Side-chain swaps in a minibinder against ATP synthase subunit delta

The target was ATP synthase subunit delta from Clostridia, possibly a single domain of it.

Target sequence: MKNKAVARRYAQALFEIAQEKEAIDLYEEELKFIIEEIKNSKNLELTWVNKEIVTDEKRNIFKEIFGDKVSEIILNTLFVLIDKHRELILEGILEVYQQYADESRNIQDAEVSSAVQLTDKDFNELTEKLSAMTGKNIRLTVKVDPSIIGGLVVRIGDKVIDGSVVKRLSVMKKRMKNAQFSRIGVRD

Starting binder: MKKKKTKKERELEKRYKELFKRQDDYFDELEEDEDGGGDNEEILNRLVKDFKLMIEYYLSLKKQ

All structures and binding effects described here were predicted by computation, and none was measured.

Round 1 tested Y16L in the binder's first helix. The starting design had no reliable placement on the target, so Y16 had no assignable partners. The swap was predicted to impair binding. The variant also lacked a dependable pose, leaving the result unexplained.

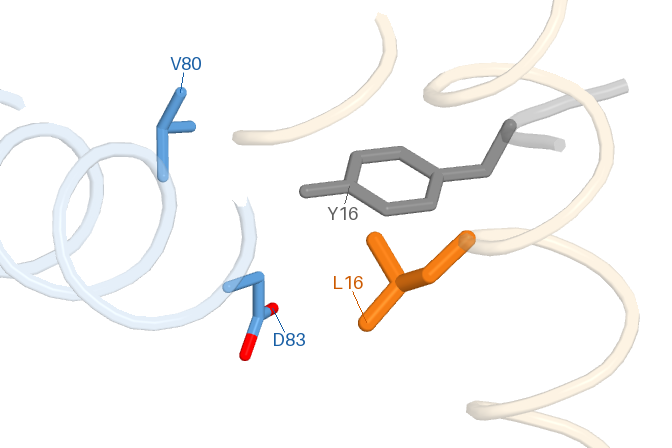
Y16L near target V80 and D83, with the old side chain gray, the new one orange and target residues blue. Here and below, any dashes link polar atoms that lie close in one sampled model; some don't hold up in repeat predictions, and the text doesn't count them.

Round 2 applied K52Y+Y58M to the starting design's second helix, where contacts were likewise unknown. The variant ranked lower. Its placement stayed uncertain, and the swaps' effects could not be separated.

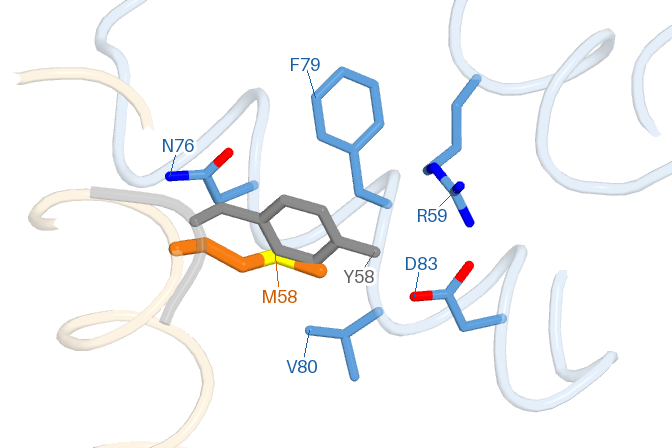
Y58M near target R59, N76, F79, V80 and D83.

Round 3 returned to Y58, still without known partners, with Y58E. The modelled interaction got weaker. An acid had replaced an aromatic ring, but no trustworthy pose emerged to show why that mattered.

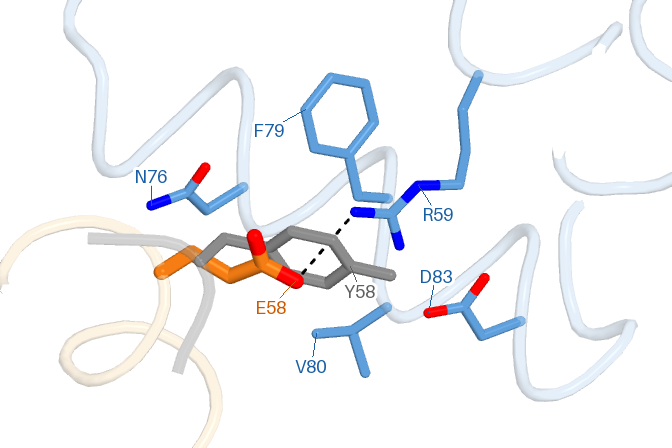
Y58E near target R59, N76, F79, V80 and D83.

Round 4 introduced Q23E in the first helix, where the glutamine had no established contacts. The result was a large predicted gain, and this became the best design so far. E23 formed salt bridges with target K84 and R86, and both packed against and hydrogen-bonded to target Y10. Glutamate resembles glutamine in shape, so its negative charge probably anchored the helix at this basic patch.

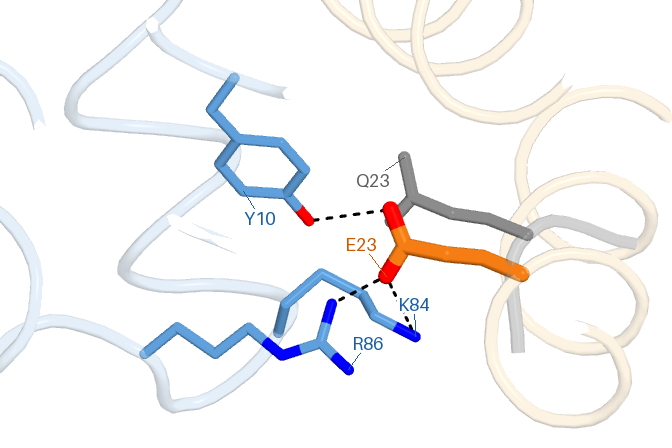
Q23E with target Y10, K84 and R86.

Round 5 added L12Y to the Q23E design, at a first-helix position with no persistent target contact. Predicted binding was greatly impaired. Y12 found no steady partner either. The binder gained contacts with target K2 and K84, but its Y16, E23 and F27 lost packing on target D83, Y10 and A5, respectively. The larger ring may have shifted the helix indirectly.

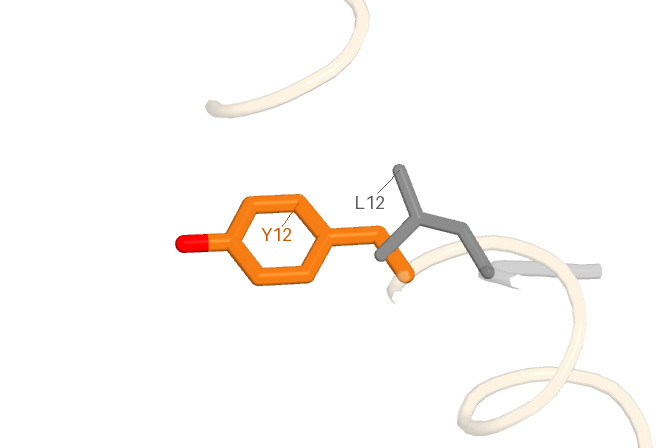
L12Y, with no target residue close enough to draw.

Round 6 combined L30F+L59I. L30, in the first helix, had no steady partner, while L59, in the second, rested against target E72. The pair gave a predicted loss. F30 reached target K2, but I59 only grazed target E72, I73 and N76, and binder F27 left target A5. The new contact perhaps failed to offset looser packing elsewhere.

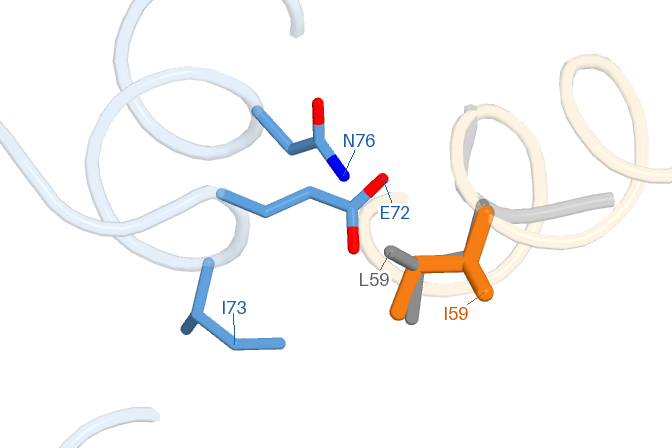
L59I with target E72, I73 and N76.

Round 7 tested E31D+F51L. E31, in the first helix, brushed target K2, and F51, in the second, packed against target Y10, A13 and V80. The modelled interaction got much weaker. D31 remained peripheral, while L51 lay against target R9 and Y10 but missed A13 and V80. New contacts formed with target I17 and E20, but binder K62 lost its salt bridge to target E72. Leucine plausibly underfilled the ring's hydrophobic site, although neither swap was tested alone.

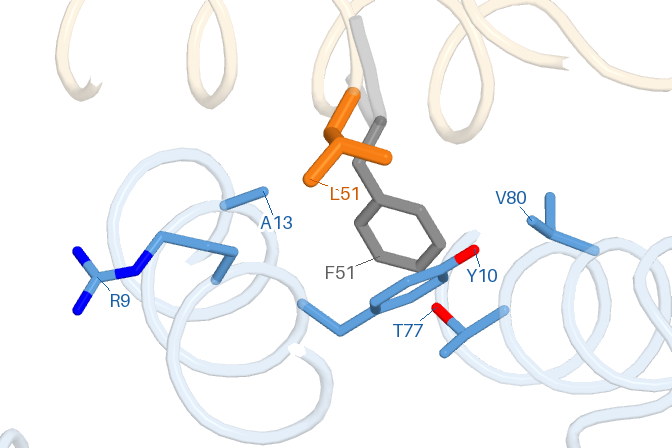
F51L with target R9, Y10, A13, T77 and V80.

Round 8 paired N45D+L59I in the second helix. N45 had no lasting target contact, and L59 lay against target E72. The variant ranked higher, making Q23E+N45D+L59I the best design so far. D45 gained no steady partner and I59 kept the E72 contact, so the contacts offered no explanation. The added negative charge may have suited the target's basic residues at a distance, but neither swap could be credited individually.

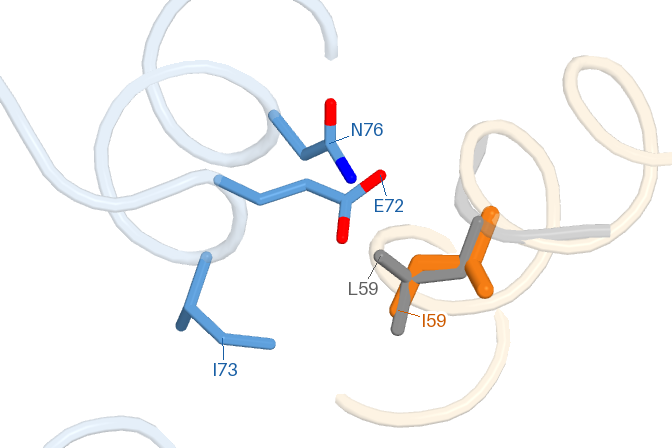
L59I with target E72, I73 and N76.

Round 9 made I55V in the second helix, where isoleucine packed against target I73 and shared a backbone hydrogen bond with target N76. A large predicted loss followed. V55 kept both contacts, but binder F27 moved from target A5 toward R86, binder L47 left target R9, and binder Y58 lost its hydrogen bond to target R59. Removing a single carbon may have changed how the helices were seated.

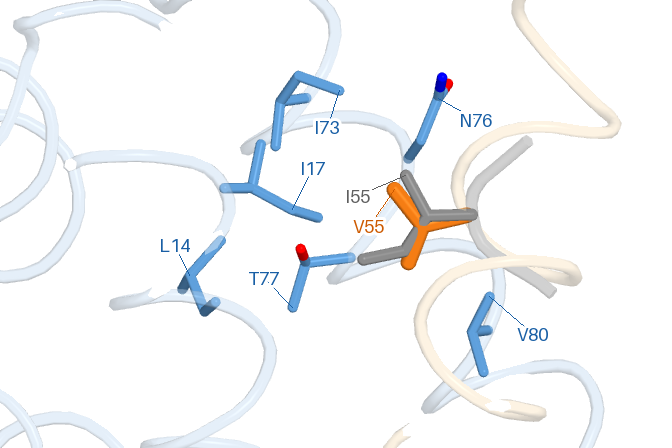
I55V with target L14, I17, I73, N76, T77 and V80.

Round 10 combined L30F+Y58L. L30 had no steady partner, whereas Y58 hydrogen-bonded to target R59 and D83 and packed against target R59, N76 and F79. The variant ranked far lower. F30 made no lasting contact, L58 retained only N76, and binder I55 lost its hold on target I73. Leucine has neither the hydroxyl nor the broad ring of tyrosine, a likely cause, though L30F may have contributed.

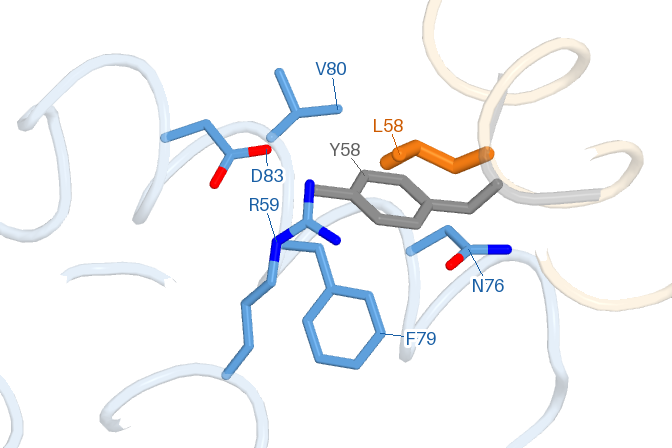
Y58L with target R59, N76, F79, V80 and D83.

Round 11 tried E56Y at a second-helix position without a persistent target partner. The swap was predicted to impair binding severely. Y56 packed against target I17 and I73, but the hydrogen bond from binder Y58 to target R59 disappeared. Accommodating the ring may have displaced the helix, and losing the acid may also have mattered.

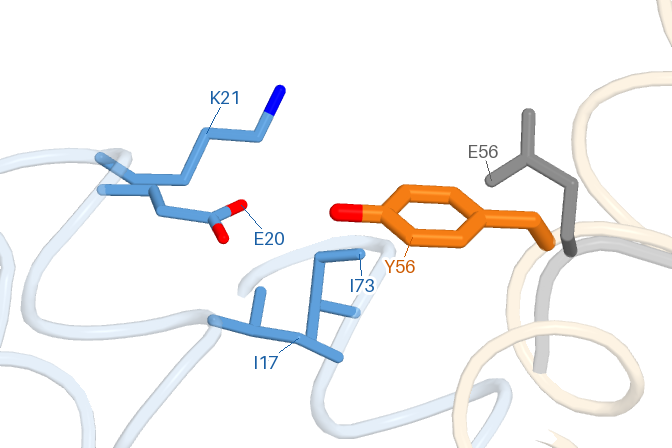
E56Y with target I17, E20, K21 and I73.

In round 12, E31L replaced a first-helix glutamate that lightly touched target M1 and K2. The modelled interaction weakened. L31 merely grazed M1, and binder F27 lost target A5. An acid probably suited the lysine-bearing start of the target chain better than a hydrophobic group did.

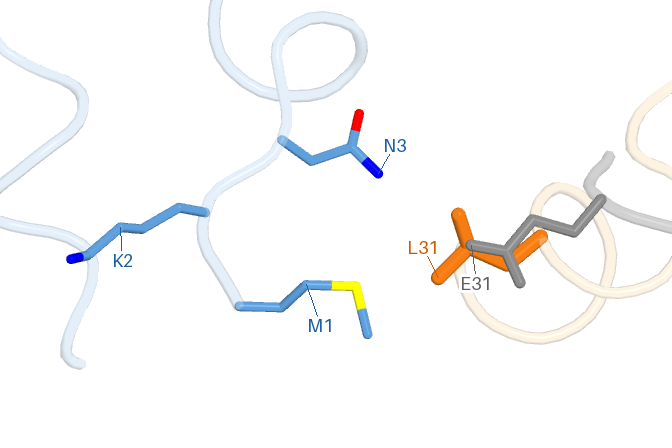
E31L with target M1, K2 and N3.

Round 13 tested K62Q near the end of the second helix, where lysine formed a salt bridge with target E72. The predicted loss was large. Q62 hydrogen-bonded to target N76 instead, and the binder lost contacts with target A5, R9 and R59 while gaining others with K2, K84 and R86. A neutral amide apparently could not replace the charge pair holding this end.

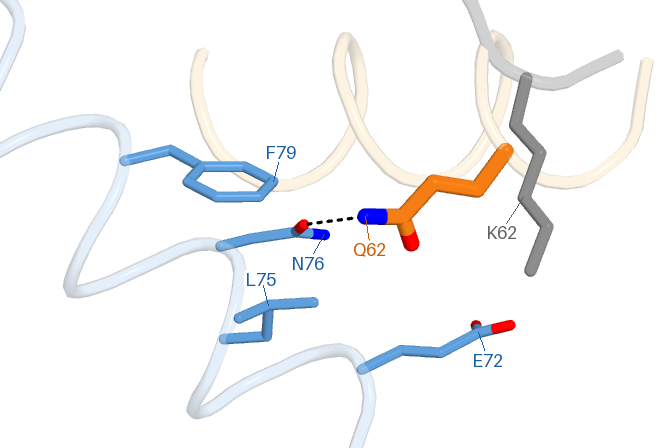
K62Q with target E72, L75, N76 and F79.

Round 14 made F27V in the first helix, where the ring covered target A5 and V6. This design ranked much lower. V27 reached only V6, and binder Y58 lost its hydrogen bond to target R59. Valine was probably too short to span the nonpolar patch, and it also favors helices less.

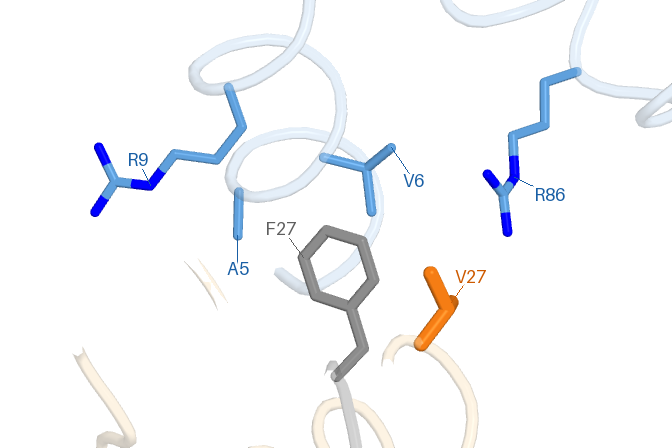
F27V with target A5, V6, R9 and R86.

Round 15 tested Y58L alone, replacing the tyrosine that engaged target R59, N76, F79 and D83. The modelled interaction became far weaker. L58 packed only against N76, and binder E23, F27 and L47 lost packing on target Y10, A5 and R9, respectively, despite new contacts nearby. This swap thus sufficed for a large predicted loss, probably by removing both ring and hydroxyl.

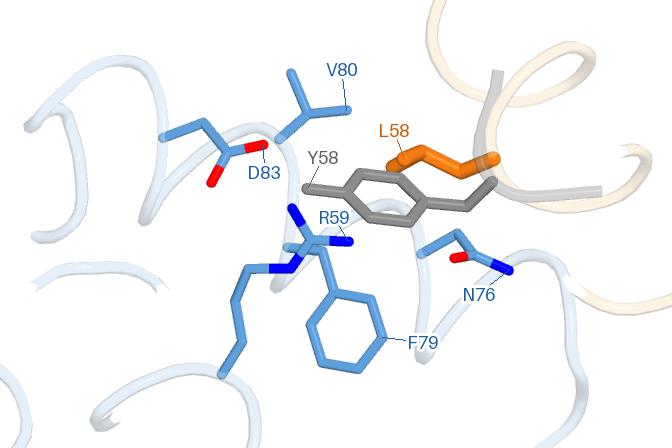
Y58L with target R59, N76, F79, V80 and D83.

Round 16 combined L44G+Y58L in the second helix. L44 packed against target R9, and Y58 had the same partners as before. The outcome was a large predicted loss. G44 scarcely reached R9, L58 again kept only N76, and a new salt bridge from binder D28 to target K2 did not compensate. Glycine may have loosened the helix, but Y58L alone could account for a loss of this kind.

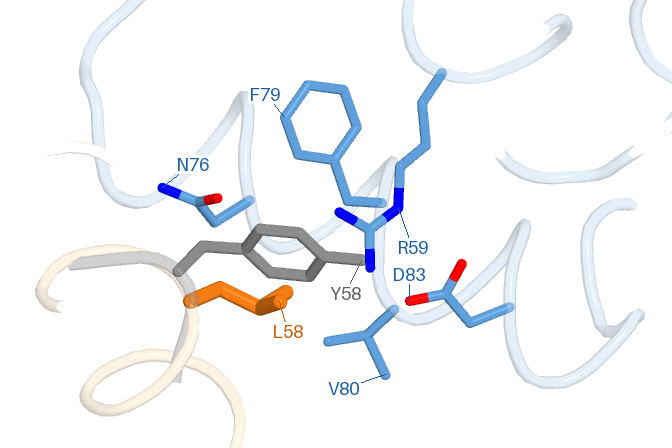
Y58L with target R59, N76, F79, V80 and D83.

The best design overall was Q23E+N45D+L59I from round 8. It ranked far higher than the start and had a confidently predicted interface.

Final binder: MKKKKTKKERELEKRYKELFKREDDYFDELEEDEDGGGDNEEILDRLVKDFKLMIEYYISLKKQ

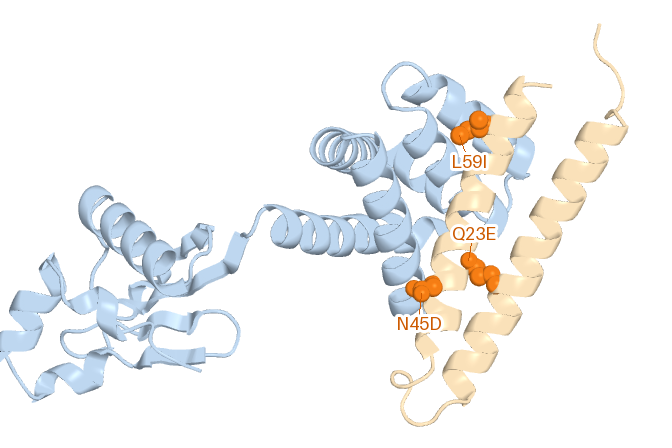
The final complex, with the target pale blue, the binder pale orange and side chains that differ from the start as orange spheres.

The predictions favored a binder with complementary charges around well-fitted hydrophobic side chains. On the first helix, the clearest preference was an acid at position 23, which joined binder D24 in pairing with target K84 and R86. Binder Y16 and F20 packed beside them on target D83, and position 27 favored a ring long enough to cover target A5 and V6.

On the second helix, the predictions favored isoleucine at 55 against target I73, tyrosine at 58 for target R59, N76, F79 and D83, and a positive charge at 62 for target E72. Binder F51 against target Y10, A13 and V80 also appeared worth keeping, though it was never changed alone. Binder L44, L47 and V48 lined target R9, M54 covered target V80, and K52 paired with target E16, but their individual contributions were not isolated.

The predictions disfavored shrinking binder residues 27, 55 or 58, removing the charge at 31 or 62, and placing tyrosine at 12 or 56. New contacts often came at the expense of established ones, so the modelled interface was best served by preserving the fit of both helices.